Designing a minibinder against Ribonuclease VapC

The target is Ribonuclease VapC from unclassified Chloroflexota.

Target sequence: MAQVSFLLDTDILVDWLHGRPWTKELLRAKNTNLYCSSVTRKELLSKPGLRDRERRRVLSLMRHMRVLVVDQGIAAATSELLAKYASHSLQVEDALIAATAWQKKLPLLTRNRKHYEFIAEITLADLP

Starting minibinder: NDEDEDAESDEEIEEEIELLDFLIRKLKRAQAAPGTPAEKKRSYQRGIAFLVDLRRRLRARRR

The two are predicted to dock like this:
């Protein structure tokens, strides 16, 4: 028996909300702990034109995972990654997600591996 | 979909600036907190300075 934990990038949650079949297995997996950043939650809930039904689906999805706040450690780590990887065109949101994975010691699950693969501080999870 | 991946839209830049504003505020609060060790204050100041400069550059792209 092994506990597996993932930090989910925004693209994974978008795939989930759009009903991509493989994401349903994340919901059903036993011994799997799912996490996302509060910035990802804010992004999903702040989309222009978001209807009430869509908002409820996002909130329902969030009940299946722990939402991690951005504390000062994560904020400082974000600045460190942006400075260290400036030559890789690292975007602010990606740096924040990576800093969260780094500080919380969580493998990052994403379909945008090229956005993160150069960041030595984190581990990218294999898709199930 | 990201039809404008090769070009930075004003909306994408604005979202990055909002994230930078949030991060800068968080670090400034941590720096000002009573009892913050001097080494941490210096580390936070370096991070703040970097993020402020990045925000300045992003704002220049919009205008």
């Amino acid at each position: 028996m092994a506990q597996v934990s993932f930090l989910l990038d925004t693209d994974i949650l978008v795939d989930w909300l759009h009903g991509r079949p493989w994401t349903k297995e994340l919901l059903r997996a036993k011994n799997t702990n799912l996490y996302c950043s509060s910035v990802t939650r804010k992004e999903l809930l702040s989309k222009p034109g978001l209807r009430d039904r869509e908002r409820r689906r996002v909130l329902s999805l969030m009940r299946h995972m722990r939402v991690l706040v951005v504390d000062q450690g994560i904020a400082a780590a974000t600045s460190e990654l942006l400075a260290k990887y400036a030559s890789h065109s690292l975007q602010v949101e990606d740096a924040l997600i990576a800093a969260t994975a780094w500080q919380k010691k969580l493998p990052l699950l994403t379909r945008n591996r090229k956005h993160y693969e150069f960041i030595a501080e984190i581990t990218l999870a294999d898709l199930p | 979909n990201d039809e404008d991946e090769d070009a930075e839209s004003d909306e994408e830049i604005e979202e990055e600036i909002e994230l930078l504003d949030f991060l800068i505020r968080k670090l400034k609060r941590a720096q000002a907190a009573p009892g913050t060790p001097a080494e941490k204050k210096r580390s936070y100041q370096r991070g703040i300075a970097f993020l402020v400069d990045l925000r300045r550059r992003l704002r220049a792209r919009r205008r």

Every structure and outcome described here is a computational prediction, and none has been measured.

Design 1. What does L19M + L20K do in the binder's first helix? Result: It ranks far worse than the starting design, which remains the baseline. Binder Leu19 lies against target Val39, Val92 and Glu93, and binder Leu20 also meets Val92. With both replaced, no reliable binding position emerges. A flexible methionine and a charged lysine may cover these valines poorly, though either change could be responsible.

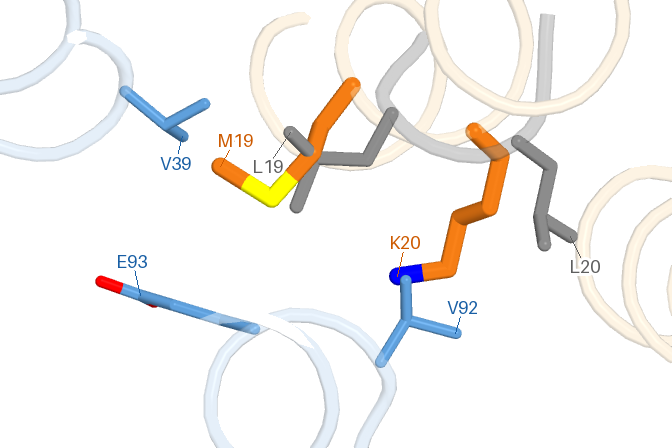
L19M + L20K near target Val39, Val92 and Glu93, with old side chains in gray, new ones in orange and target residues in blue. These views use one predicted model apiece and draw its polar contacts as dashes; the text goes by what most predictions agree on, which may be fewer bonds.

Design 2. How does K28R + L51F, one change in each helix, compare? Result: It outperforms the baseline in silico and takes its place. Binder residue 28 makes no lasting target contact as lysine or arginine. Binder Leu51 rests on target Ser79, while the larger Phe51 also reaches Thr78. Binder Leu23 trades target Thr78 for Leu96, and binder Leu27 and Tyr44 gain target Gln72, although binder Gly47 loses its backbone hydrogen bond to Ser79. Fuller packing around the new ring is a plausible cause, but neither change is tested alone.

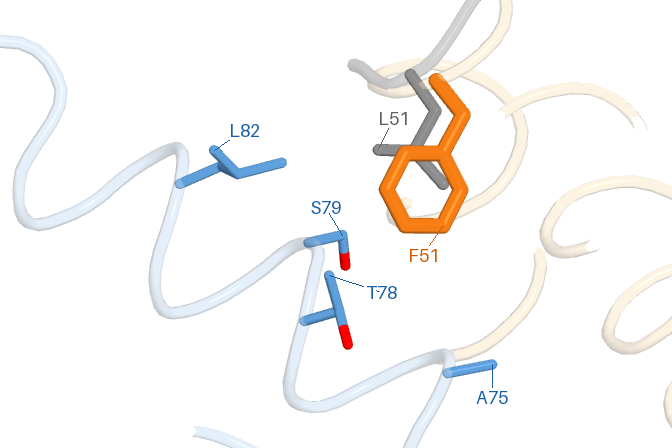
L51F beside target Ala75, Thr78, Ser79 and Leu82.

Design 3. What follows from E11M + E16H in the first helix? Result: Predicted affinity is far lower than the baseline's. Binder residue 11 only grazes target Pro48, before and after. Binder Glu16 brushes target Gln91 and Val92, whereas His16 lies against target Glu93 and hydrogen-bonds to it. The binder shifts, and its Leu23 loses target Leu96. The new bond may come at the expense of the overall fit.

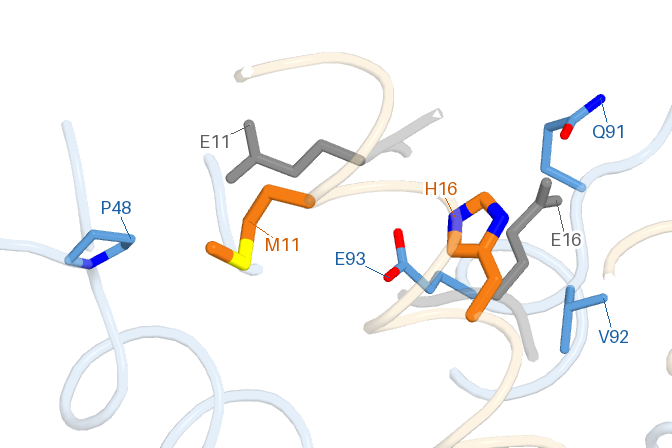
E16H and E11M with target Pro48, Gln91, Val92 and Glu93.

Design 4. How does the binder fare with F22N + L54T? Result: This design ranks far worse. Binder Phe22 covers target Val70, and Leu54 in the second helix lightly touches target Leu82 and Val92. Neither smaller, polar replacement keeps a stable contact. A salt bridge appears between binder Glu18 and target Lys42, but it seems a poor exchange for the hydrophobic cover.

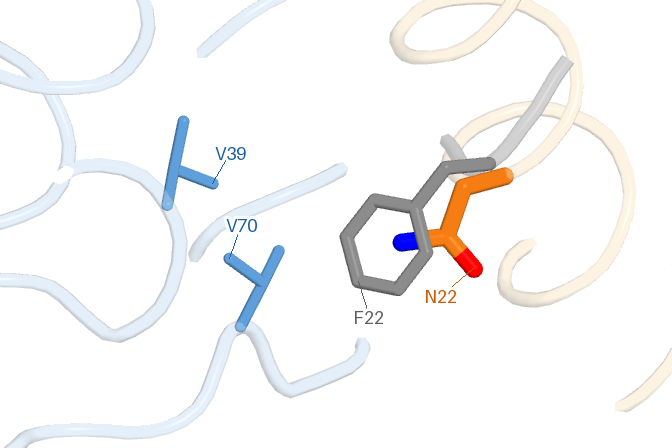
F22N next to target Val39 and Val70.

Design 5. What about L19F + F22Q, a helical turn apart? Result: It underperforms the baseline in silico by a wide margin. In the baseline, binder Leu19 nestles among target Val39, Val92, Glu93 and Leu96, with binder Phe22 on target Val70. The variant cannot be placed with confidence. A rigid ring may not fit the leucine's space, and glutamine is probably a poor partner for valine.

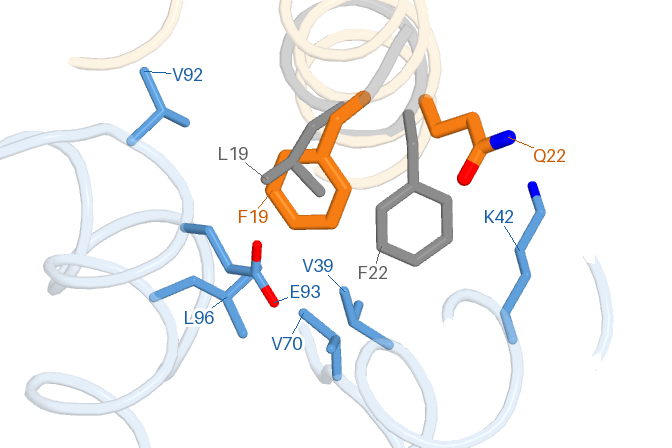
L19F + F22Q laid onto the earlier design's pose, with target Val39, Lys42, Val70, Val92, Glu93 and Leu96.

Design 6. What is the effect of Y44E + F50R in the second helix? Result: Predicted affinity is much lower. Binder Tyr44 normally rests on target Gln72 and Ala76, and binder Phe50 on target Ser79, Leu82 and Ala83. With charges replacing both rings, the model finds no dependable arrangement. These uncharged target residues would offer little compensation for burying a charge.

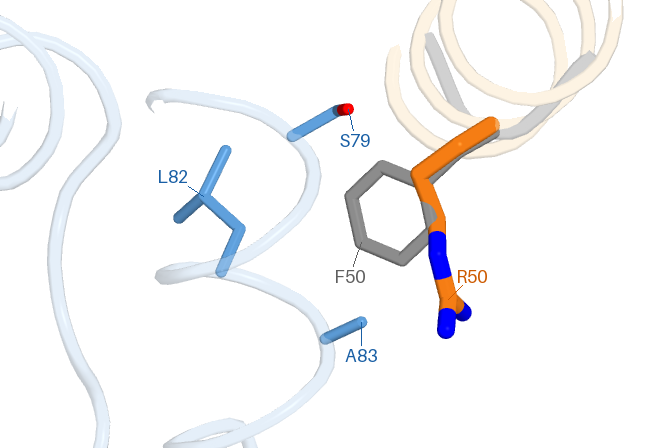
F50R laid onto the earlier design's pose, by target Ser79, Leu82 and Ala83.

Design 7. Where does L19I + F50W stand? Result: It ranks worse than the baseline. Binder Ile19 keeps target Val92 and Glu93 but loses the leucine's contacts with Val39 and Leu96. Binder Trp50 keeps target Leu82 and Ala83 but gives up Ser79, while binder Phe51 picks up Leu82. Both replacements are hydrophobic, so shape appears to matter too. Isoleucine branches nearer the backbone, which may limit its reach.

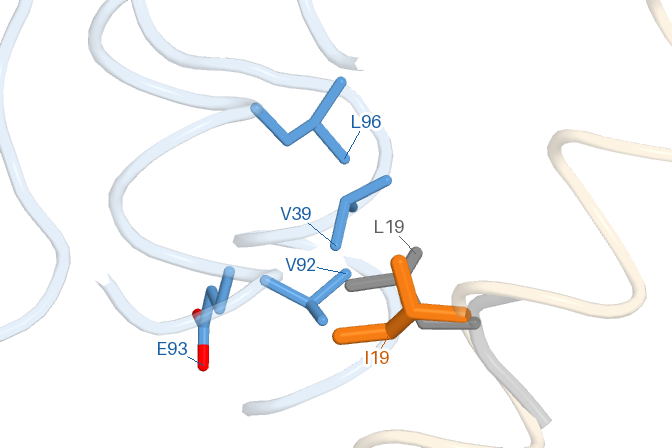
L19I among target Val39, Val92, Glu93 and Leu96.

Design 8. What happens with L27Y + Y44Q? Result: The design heavily underperforms in silico. In the baseline, binder Leu27 meets target Gln72, Ala75 and Ala76, and binder Tyr44 shares Gln72 and Ala76. The variant has no convincing docked position. Tyrosine may be too bulky at 27, or glutamine may lack the broad face needed at 44.

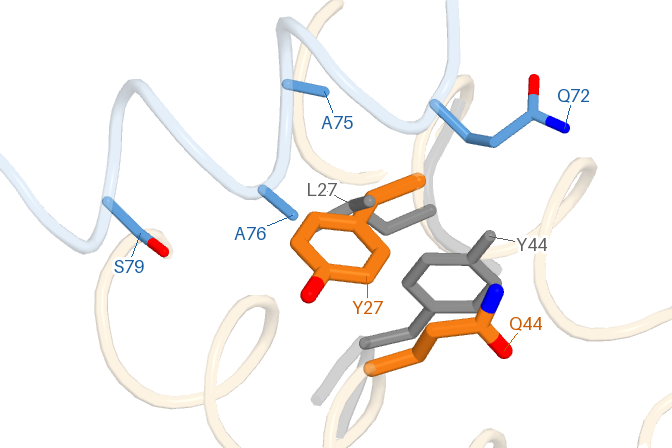
L27Y + Y44Q laid onto the earlier design's pose, near target Gln72, Ala75, Ala76 and Ser79.

Design 9. How does L19E + F22W turn out? Result: It ranks far worse. The binder docks differently. Its Glu19 leaves the leucine's site around target Val39, Val92 and Leu96, instead touching target Val69, forming a salt bridge with Lys42 and hydrogen-bonding to Ser38 and the Val70 backbone. Binder Trp22 lies on target Asp71 and Gln72, where Phe22 covered Val70. The charge at 19 probably suits the hydrophobic site poorly, and the new polar bonds do not rescue the design.

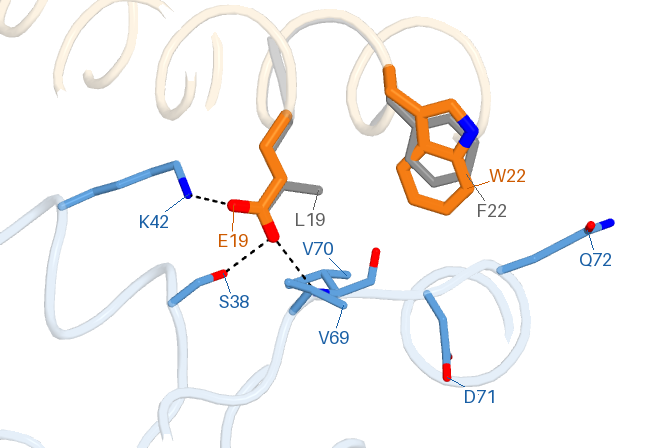
L19E + F22W with the old binder laid onto the new pose, showing target Ser38, Lys42, Val69, Val70, Asp71 and Gln72.

Design 10. What comes of E16K + K26I in the first helix? Result: Predicted affinity is higher, and this becomes the baseline. Where binder Glu16 only brushes the target, Lys16 lies along target Val92 and Glu93, hydrogen-bonds to Gln91 and forms a salt bridge with Glu93. Binder Ile26 gives up the lysine's hydrogen bond to the target Val70 backbone and its contact with Asp71. It keeps Ala75 and adds packing against Val70 and Gln72. Binder Leu20 loses target Val92, and binder Leu23 loses target Leu96. Charge pairing at 16 and hydrophobic cover at 26 could each help, and their shares cannot be separated.

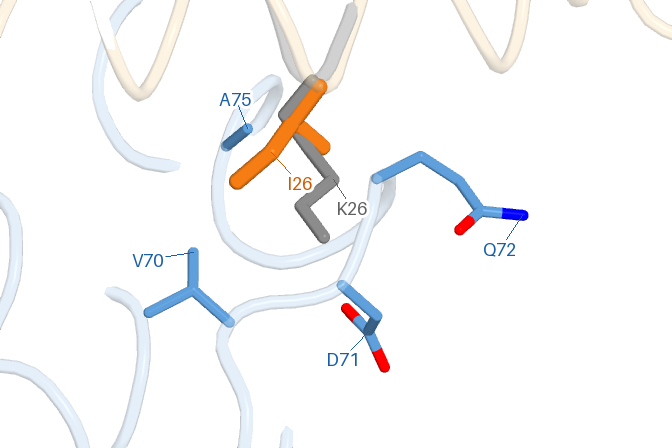
K26I beside target Val70, Asp71, Gln72 and Ala75.

Design 11. What does D2N + A7E do in the binder's N-terminal loop? Result: It ranks about level with the baseline, which is kept. Binder Asp2 sits near the like charge of target Glu93, while Asn2 has no persistent contact. Binder residue 7 has none in either form. Any repulsion from Asp2 seems to matter little.

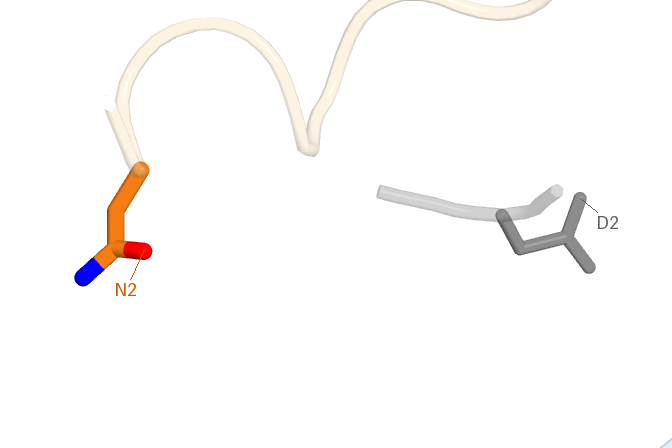
D2N with the old binder laid onto the new pose, and no target residue close enough to draw.

Design 12. And D2N + E12I, which extends into the first helix? Result: Predicted affinity is essentially unchanged, so the baseline stays. Binder Asn2 again removes the charge near target Glu93. Binder residue 12 does not engage the target as glutamate or isoleucine, so the added hydrophobic surface apparently goes unused.

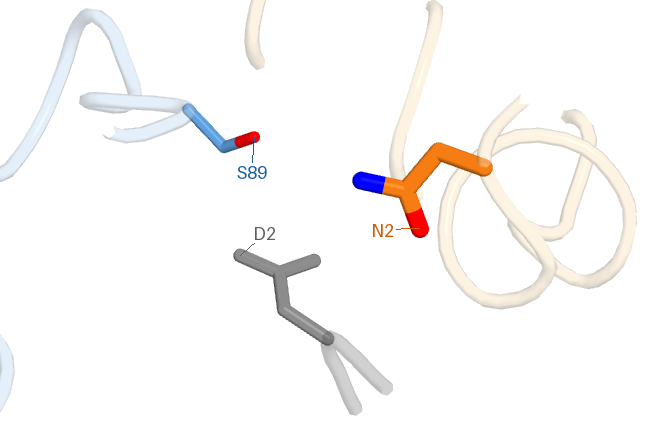
D2N with the old binder laid onto the new pose, near target Ser89.

Design 13. How does L23F + E39D compare? Result: It performs much like the baseline in silico and is not adopted. Binder Leu23 touches target Ala75, and Phe23 also reaches Val70, Thr78 and Leu96. Binder Leu20 regains target Val92, but binder Lys16 loses it and binder Ile26 loses Ala75. Binder residue 39, in the second helix, stays out of the interface. The ring's gains may be offset by its neighbours' losses.

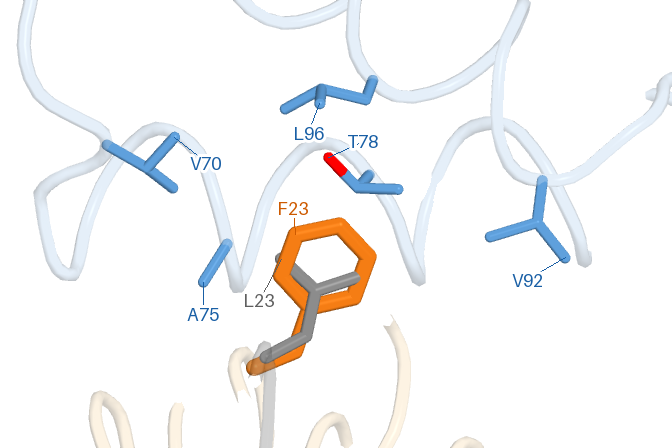
L23F among target Val70, Ala75, Thr78, Val92 and Leu96.

Design 14. What does E8W + G47A bring? Result: The ranking hardly moves, and the baseline stands. In the binder's loop, Trp8 rests on target Gln91, which Glu8 only skims. In its second helix, Ala47 meets target Ala76, whereas Gly47 grazes Ser79. Binder Ile26 loses target Ala75. The new contacts may be too small or exposed to yield a net gain.

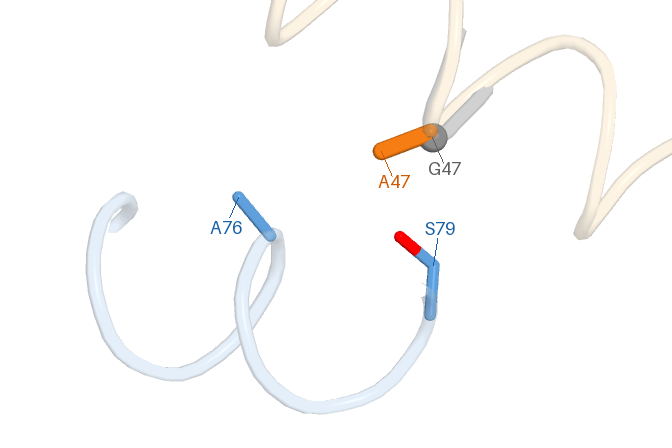
G47A next to target Ala76 and Ser79.

Design 15. How does N1S + S43E fare? Result: Predicted affinity is about the same, leaving the baseline in place. The binder's first residue has no regular target contact either way. In its second helix, Ser43 skims target Ala76 and Glu80, while Glu43 presses on Ala76 but brings a like charge near Glu80. Packing and repulsion may cancel.

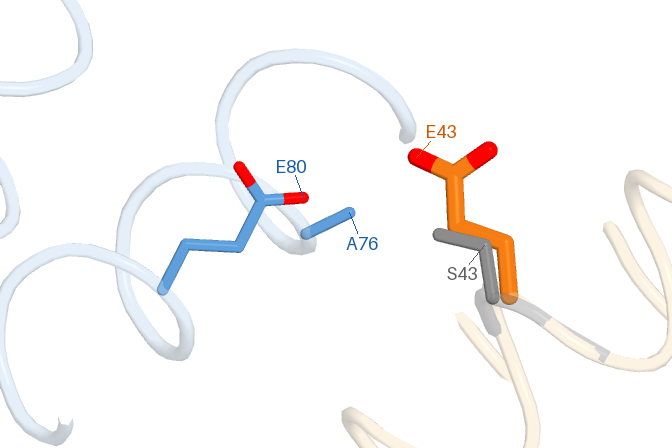
S43E beside target Ala76 and Glu80.

Design 16. What is the outcome of K16D + Y44L? Result: It underperforms the baseline in silico. Binder Asp16 still touches target Val92 but loses the hydrogen bond to Gln91 and the salt bridge and packing with Glu93. Binder Leu44 only just reaches target Gln72, where tyrosine covers both Gln72 and Ala76. Binder Leu20 recovers target Val92. The reversed charge and the lost ring are both plausible costs.

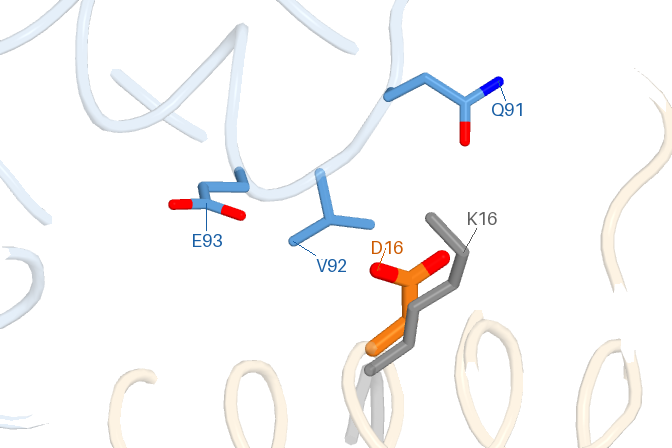
K16D with target Gln91, Val92 and Glu93.

Design 17. What happens when D2N + E8W are combined in the loop? Result: The design ranks about the same, and the baseline is retained. Binder Asn2 removes the charge near target Glu93 and brushes target Ser89, while binder Trp8 again settles on target Gln91. As before, these loop contacts appear to contribute little.

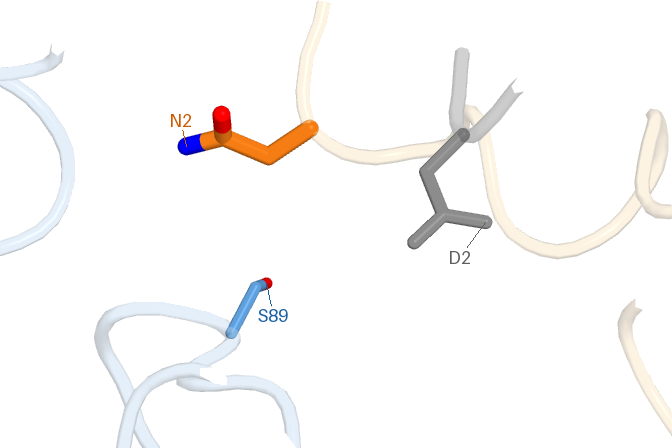
D2N with the old binder laid onto the new pose, alongside target Ser89.

The best overall is design 10, which carries E16K + K26I + K28R + L51F, ranks better than the start and has a confidently predicted interface.

Final minibinder: NDEDEDAESDEEIEEKIELLDFLIRILRRAQAAPGTPAEKKRSYQRGIAFFVDLRRRLRARRR

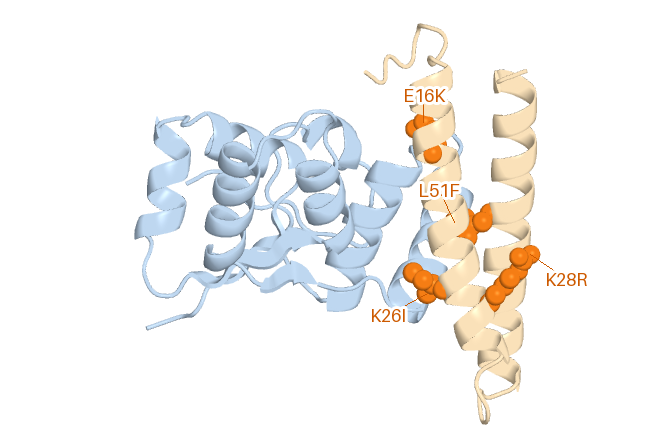
The whole final complex, with the target in pale blue, the binder in pale orange and side chains that differ from the start as orange spheres.

What does this target want from a binder? The predictions favor closely fitted hydrophobic side chains on both helices, though the paired changes make each position's role an inference. On the binder's first helix, they favor Leu19 among target Val39, Val92 and Leu96, Phe22 on Val39 and Val70, and aliphatic Ile26 and Leu27 along the stretch from Val70 to Ala76. Position 23 accepts leucine or phenylalanine over target Ala75, and positively charged Lys16 complements target Gln91 and Glu93. On the second helix, they favor aromatic rings: Tyr44 on target Gln72 and Ala76, Phe50 on Ser79, Leu82 and Ala83, and Phe51 on Thr78 and Ser79.

The predictions disfavor polar or charged replacements at binder positions 19, 22, 44 and 50, and an acidic residue at 16. Even hydrophobic substitutes at 19, 22, 44 and 50 appear only in lower-ranked designs. The changes tried in the N-terminal loop make little predicted difference, and extra hydrogen bonds or salt bridges do not seem to make up for disturbed packing.